# Nanobody substitutions against a Pyrobaculum HEPN domain-containing protein

The target is a HEPN domain-containing protein from Pyrobaculum.

Target sequence: MTLFYDFLWEAVRRPRIIIEYANQIGINLPPPPEDFYMRLEYVAKAAKLILEIERDDSVFWRSRCIDAKRFYIEASQDLREMGIVLEDFNLC

Starting nanobody, numbered sequentially along the chain: QVQLVESGGGVVQPGRSLRLSCAASGSISSFNAIGWYRQAPGKQRELVASIINAGDRTNYADSVKGRFTISRDNSKNTMYLQMNSLKPEDTAVYYCYAYRLILSGGTLDDYELYWGQGTQVTVSS

Modelled complex:
């Protein structure tokens, strides 16, 4: 498993880690929801914002983008079962 | 649609100061946060300073604390970065940014993220 992919799944379980990360990069996220599927949506959207703000097209950024895309696709599949449709992930 | 335009970059000797400005075409008080990033060649873009509009809180990267000061003038829709005691490691393109979060049911629904074009700061001895 890649480092950022695992981080995002852990953030669904423990949203504090993505909130703290976002703060370090200048993003003040709203409080996380308690519901699992709402958290999944929250993390997916937060990951997209994080990648956009850090975008530099470096090898490092691209590796994290691939990890986030994998997470996002899996999250989108789970969310569709609940009637929630995410926008396409087109950052990479 | 909001445009951000930086100015004030240049070439300076170590120990000198520069003041960057970022003029917005719309109200900066409506954003959740505003601030500055920088990117040196071959390095990741990194946060320099931000103002979180709720509670008027400021954040600084450890590398700039005590040397840089972020401020804003809401009446002019402009934010500033005062950079004192400049070091060669401060050499980078500086970008201002602003974002607004869009909430639905009290949770994150979407966002708007805006960037300036960047202004070069070069500190060379």

Every structure and outcome here is a computed prediction, with no laboratory measurement behind it.

## CDR3 along the target's loops and helices

What does Y to D at position 99 do? The binder's Y99, in CDR3, packs against target I27 and hydrogen-bonds to the backbone of target N28. The design is predicted to bind far worse, so the starting nanobody remains the incumbent, the best so far. No reliable pose emerges; a short, charged side chain probably suits this partly greasy site poorly.

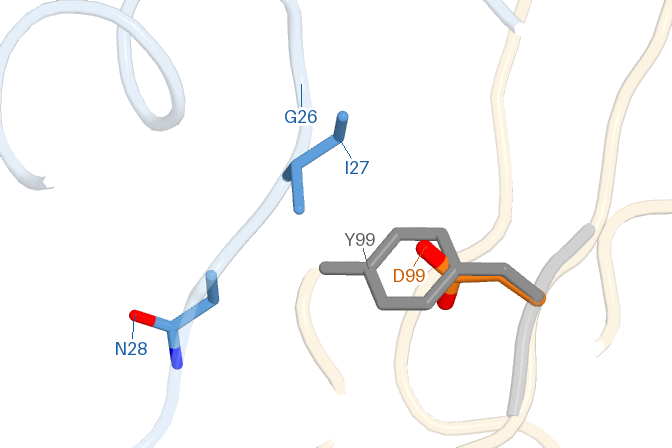
Y to D at position 99, overlaid on the earlier pose near target G26, I27 and N28, with the old side chain gray, the new one orange and target residues blue. The close-ups each come from a single predicted structure, whose polar contacts are dashed; the description keeps to bonds found in a majority of the models.

How does D to K at position 109 fare? The binder's D109 forms a salt bridge and a backbone hydrogen bond with target K45, but lies near the like-charged target E41. This design ranks higher and becomes the incumbent. K109 keeps the backbone bond, packs against E41 and forms a salt bridge with it. Binder T107 gains a hydrogen bond to the target's M38 backbone, while binder Q44 loses contact with target F60. Turning repulsion from E41 into attraction likely outweighs the lost salt bridge.

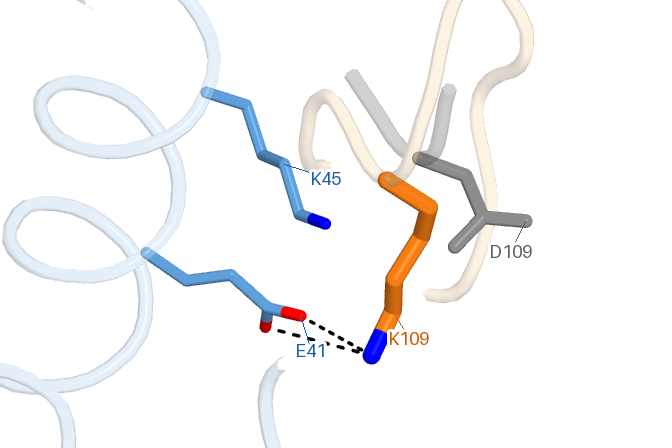
D to K at position 109, with target E41 and K45.

What about Y to R at position 99, again replacing the tyrosine that touches target I27 and N28? The modelled interaction gets much weaker, and the incumbent stays. The model cannot place this binder with confidence. Both signs of charge have now fared badly, suggesting that the site disfavors charge itself.

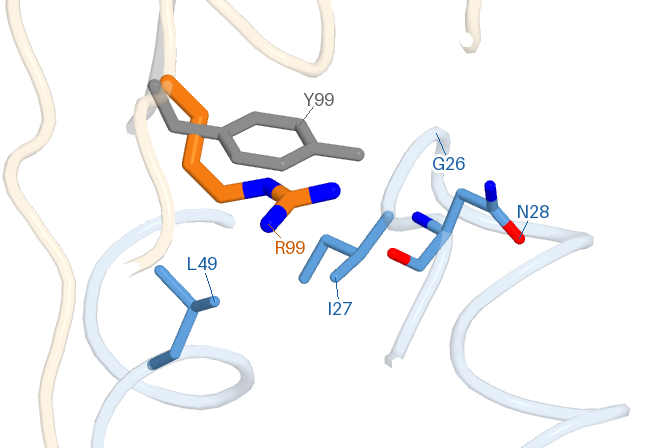
Y to R at position 99, overlaid on the earlier pose near target G26, I27, N28 and L49.

The binder's L101, also in CDR3, only grazes target N28, L29, P30 and L49. What follows from L to Y at position 101? The substitution is expected to hurt and is dropped. Y101 packs against target L29 and P30, and binder L108 also reaches P30. These added contacts do not explain the decline.

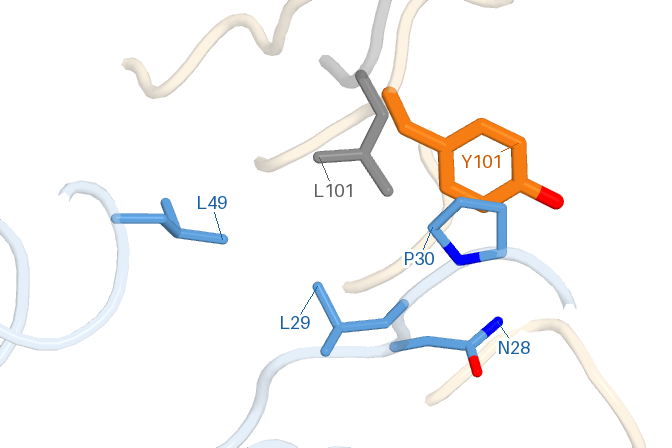
L to Y at position 101, with target N28, L29, P30 and L49.

How does T to Q at position 107 compare? The binder's T107 rests against target M38 and hydrogen-bonds to its backbone. The design ranks lower and is set aside. Q107 touches target P33 instead, and binder L108 loses target A46. The longer side chain probably cannot reproduce threonine's close-range bond.

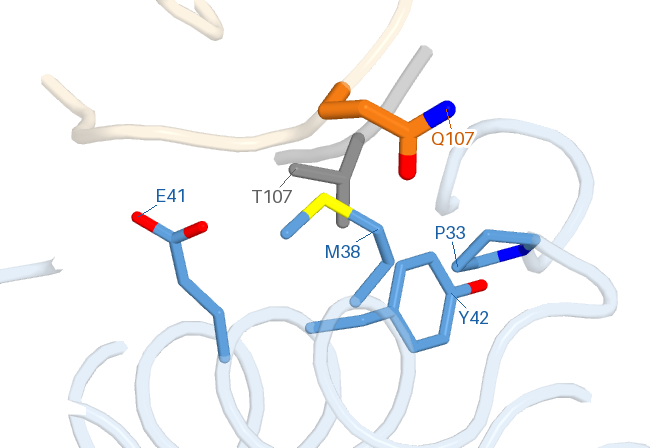
T to Q at position 107, with target P33, M38, E41 and Y42.

What happens with L to V at position 101, where leucine brushes target N28 to P30 and L49? The design is predicted to bind worse, so leucine stays. V101 packs against target P30, and binder Y99 gains target L49. With larger and smaller replacements both ranking lower, leucine may simply fit best, though the contacts do not show why.

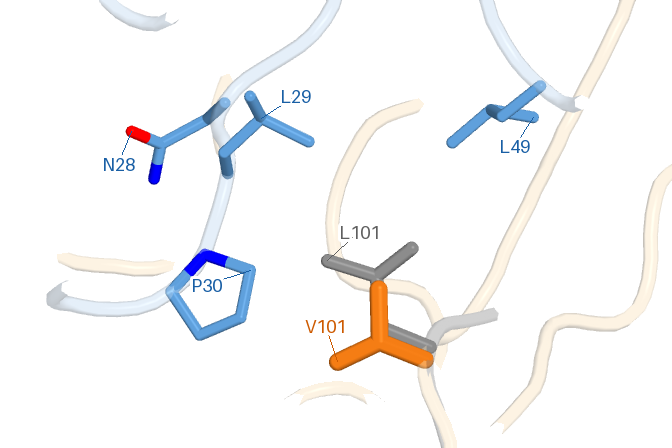
L to V at position 101, with target N28, L29, P30 and L49.

## Around target I53 and the G26 loop

The binder's L113, in CDR3, lies against target L49, E52 and I53. Does L to I at position 113 matter? The modelled interaction gets weaker, and the incumbent holds. I113 touches the same three residues, so the contacts offer no explanation. Branching nearer the backbone may fit this helix surface less comfortably.

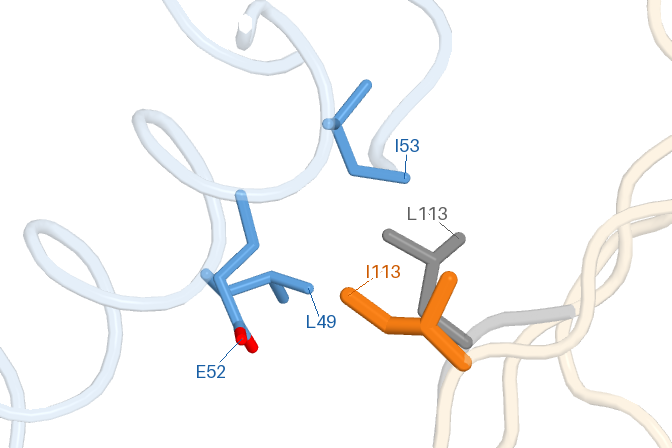
L to I at position 113, with target L49, E52 and I53.

What is the effect of Y to F at position 97? The binder's Y97, at the base of CDR3, packs against target I53 and hydrogen-bonds to the backbone of target G26. The design is predicted to bind better and takes over as the incumbent. F97 keeps the I53 contact, while binder Y99 now bonds to G26. The hydroxyl at 97 seems dispensable when a neighbor can satisfy the same backbone.

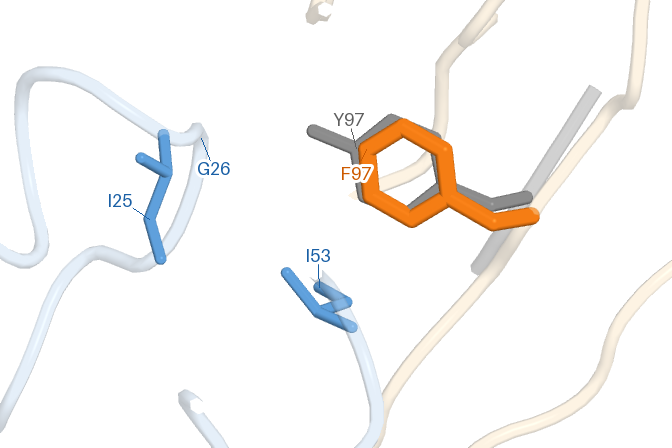
Y to F at position 97, with target I25, G26 and I53.

Where does Y to E at position 99 lead? The binder's Y99 now bonds to the backbones of target G26 and N28 and still touches target I27. The design ranks far lower and is discarded. It has no dependable pose. Glutamate reaches farther than aspartate but carries the same charge, which again seems the likely problem.

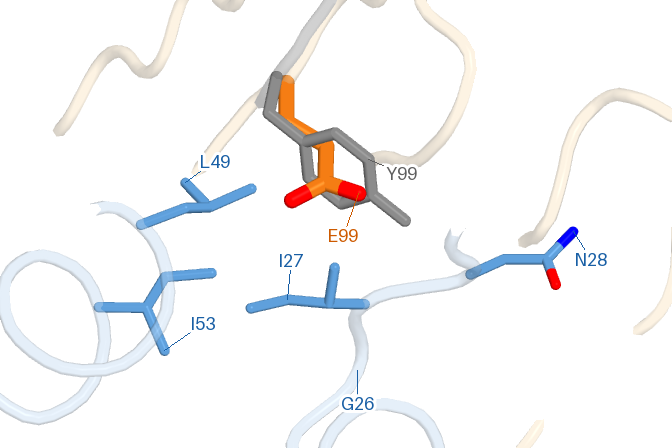
Y to E at position 99, overlaid on the earlier pose near target G26, I27, N28, L49 and I53.

## CDR3 near target K48, E52 and E87

The binder's Y111 lies across target K48, L49 and E52 and hydrogen-bonds to E52. What comes of Y to P at position 111? The substitution is expected to hurt greatly and is not kept. The binder's placement becomes uncertain. Proline has neither a flat aromatic face nor a hydrogen-bond donor, and it may also distort the loop.

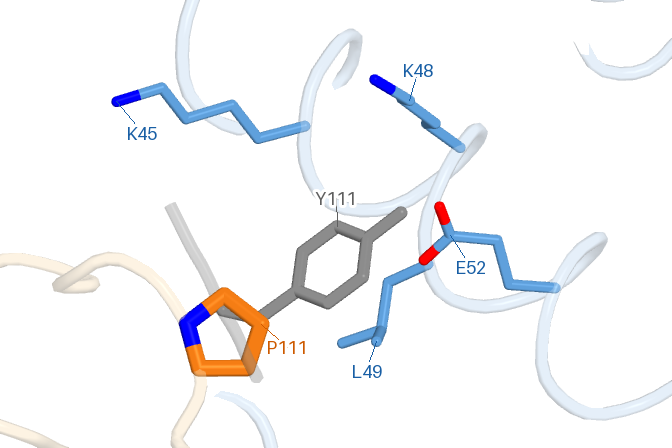
Y to P at position 111, with target K45, K48, L49 and E52.

And D to Y at position 110, where the binder's aspartate sits close to the like-charged target E87? The design is predicted to bind much worse, leaving the incumbent in place. No trustworthy pose is available to explain this. Aspartate may support the loop's shape, or tyrosine may be too bulky; removing a like-charge pair does not guarantee a gain.

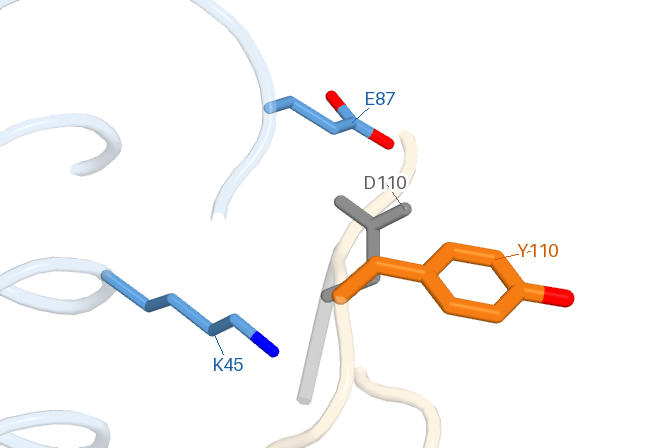
D to Y at position 110, with target K45 and E87.

What does Y to Q at position 111 do, replacing the ring that covers target K48, L49 and E52? The modelled interaction gets far weaker, so Y111 stays. Again the model settles on no convincing arrangement. Glutamine can donate a hydrogen bond, so the missing aromatic surface is the likelier cause.

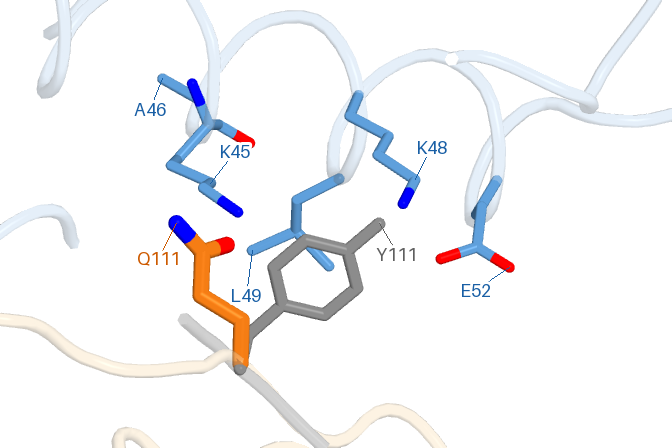
Y to Q at position 111, overlaid on the earlier pose near target K45, A46, K48, L49 and E52.

## CDR3 and CDR2 across the target's face

How does Y to V at position 99 turn out? The binder's tyrosine supplies hydrogen bonds to target G26 and N28 and packing against target I27. The design ranks higher and is the new incumbent. V99 packs against target L49 instead. In CDR2, binder S50 gains target G26 and binder N59 bonds to the backbone of target N23, while binder F97 loses target I53. A compact hydrophobic side chain plausibly lets the binder settle differently, without bringing a charge into the site.

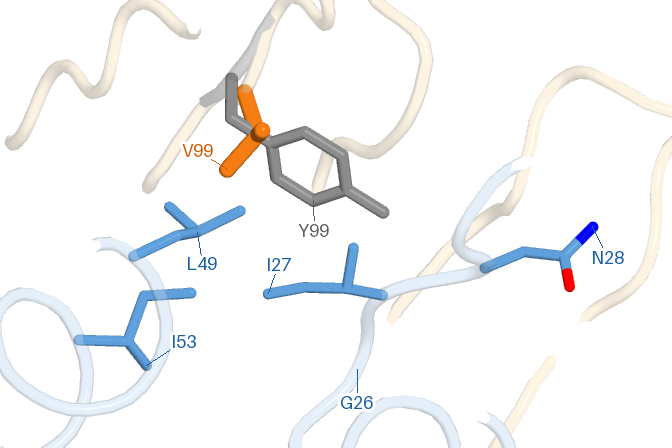
Y to V at position 99, with target G26, I27, N28, L49 and I53.

With the binder's V99 resting on target L49, what does V to G at position 99 bring? The design is predicted to bind far worse, and valine is retained. No firm pose is found. Glycine probably leaves a gap and loosens the backbone, suggesting that this site needs some nonpolar bulk as well as neutrality.

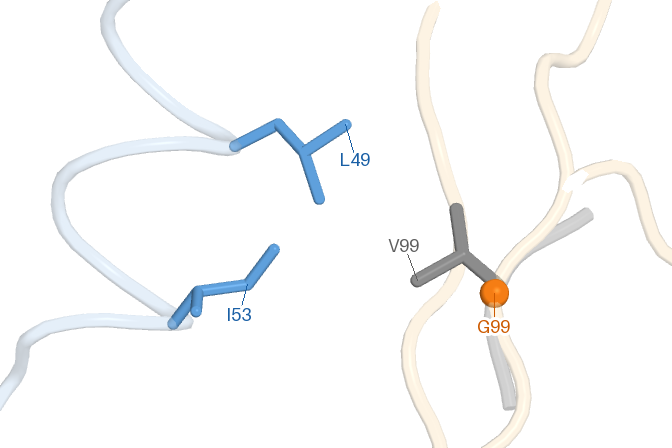
V to G at position 99, overlaid on the earlier pose near target L49 and I53.

What about T to V at position 107? The binder's T107 now touches target P33 and M38 and retains its bond to the M38 backbone. The substitution is expected to hurt and is not adopted. V107 keeps only the M38 packing, and binder L108 loses target Y42. Valine mimics threonine's shape without its hydroxyl and, like glutamine, loses the hydrogen bond, which points to that bond as valuable.

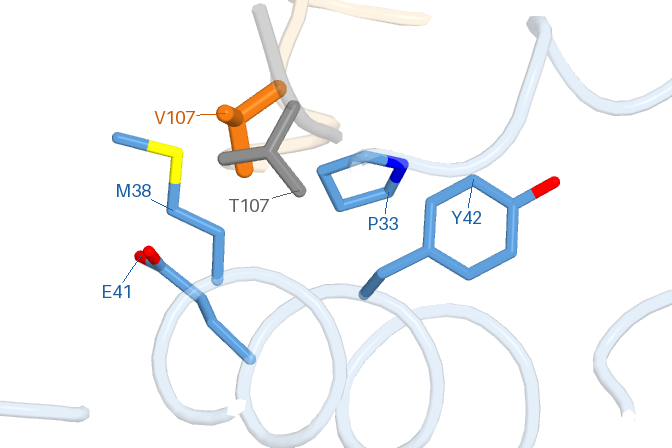
T to V at position 107, with target P33, M38, E41 and Y42.

The binder's N59, in CDR2, hydrogen-bonds to the backbone of target N23. How does N to Y at position 59 fare? The design ranks lower, and the incumbent is unchanged. Y59 makes no consistent contact with the target, so the ring appears to give up a bond for nothing in return.

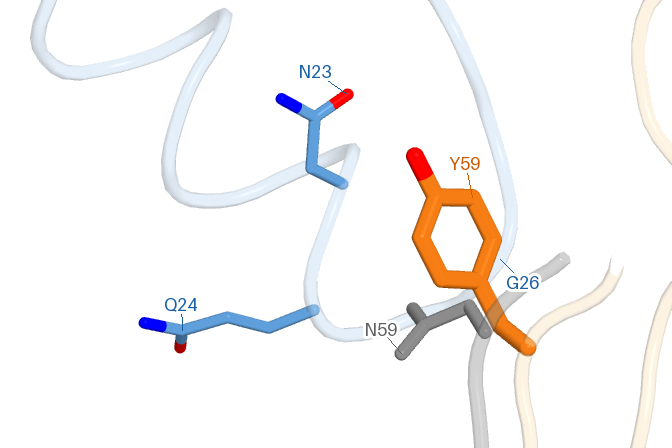
N to Y at position 59, with target N23, Q24 and G26.

What results from Y to H at position 111, where the binder's tyrosine packs on target K48, L49 and E52 and bonds to E52? The design ranks about level with the incumbent, which is kept. H111 preserves the K48 and L49 packing and the hydrogen bond, losing only the packing against E52. Unlike proline or glutamine, histidine offers both an aromatic ring and a donor, which probably explains why it is tolerated.

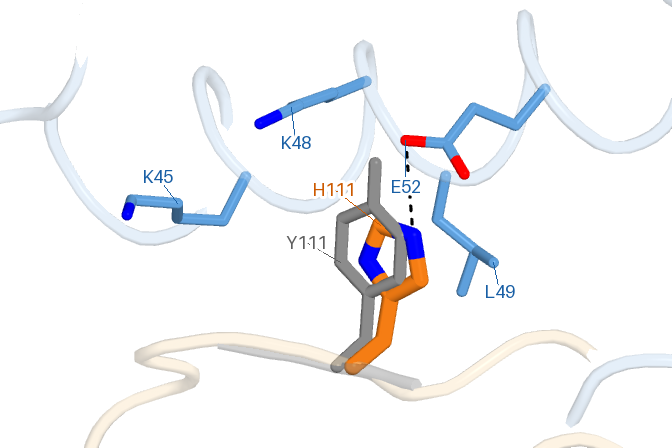
Y to H at position 111, with target K45, K48, L49 and E52.

## The whole interface

The best design carries D to K at position 109, Y to F at position 97 and Y to V at position 99. It is predicted to bind far better than the starting nanobody, with a confidently modelled interface.

Its sequence: QVQLVESGGGVVQPGRSLRLSCAASGSISSFNAIGWYRQAPGKQRELVASIINAGDRTNYADSVKGRFTISRDNSKNTMYLQMNSLKPEDTAVYYCFAVRLILSGGTLKDYELYWGQGTQVTVSS

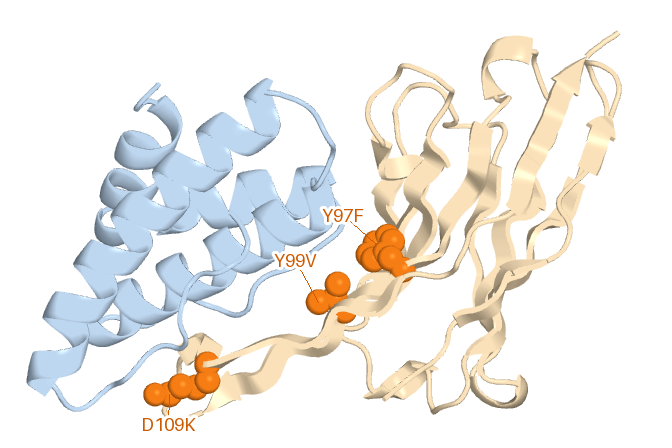
The final complex, with the target pale blue, the binder pale orange and the side chains that differ from the start as orange spheres.

The predictions favor a binder whose CDR3 covers the target's helical surface from M38 to I53. They prefer an uncharged, hydrophobic side chain at binder position 99, best of all valine against target L49, with phenylalanine nearby at 97. Position 111 needs an aromatic ring that can hydrogen-bond to target E52, and position 109 does better with lysine facing target E41. Binder T107 and N59 supply small polar groups for the target's backbone at M38 and N23. Binder L108 on target Y42, K45 and A46, and framework Y37 and W115 on target I53, also contribute contacts, though none of these was varied.

The predictions disfavor charge or glycine at binder position 99, proline or glutamine at 111, and tyrosine in place of D110. They also favor keeping leucine at 101 and 113, where even conservative substitutions rank lower.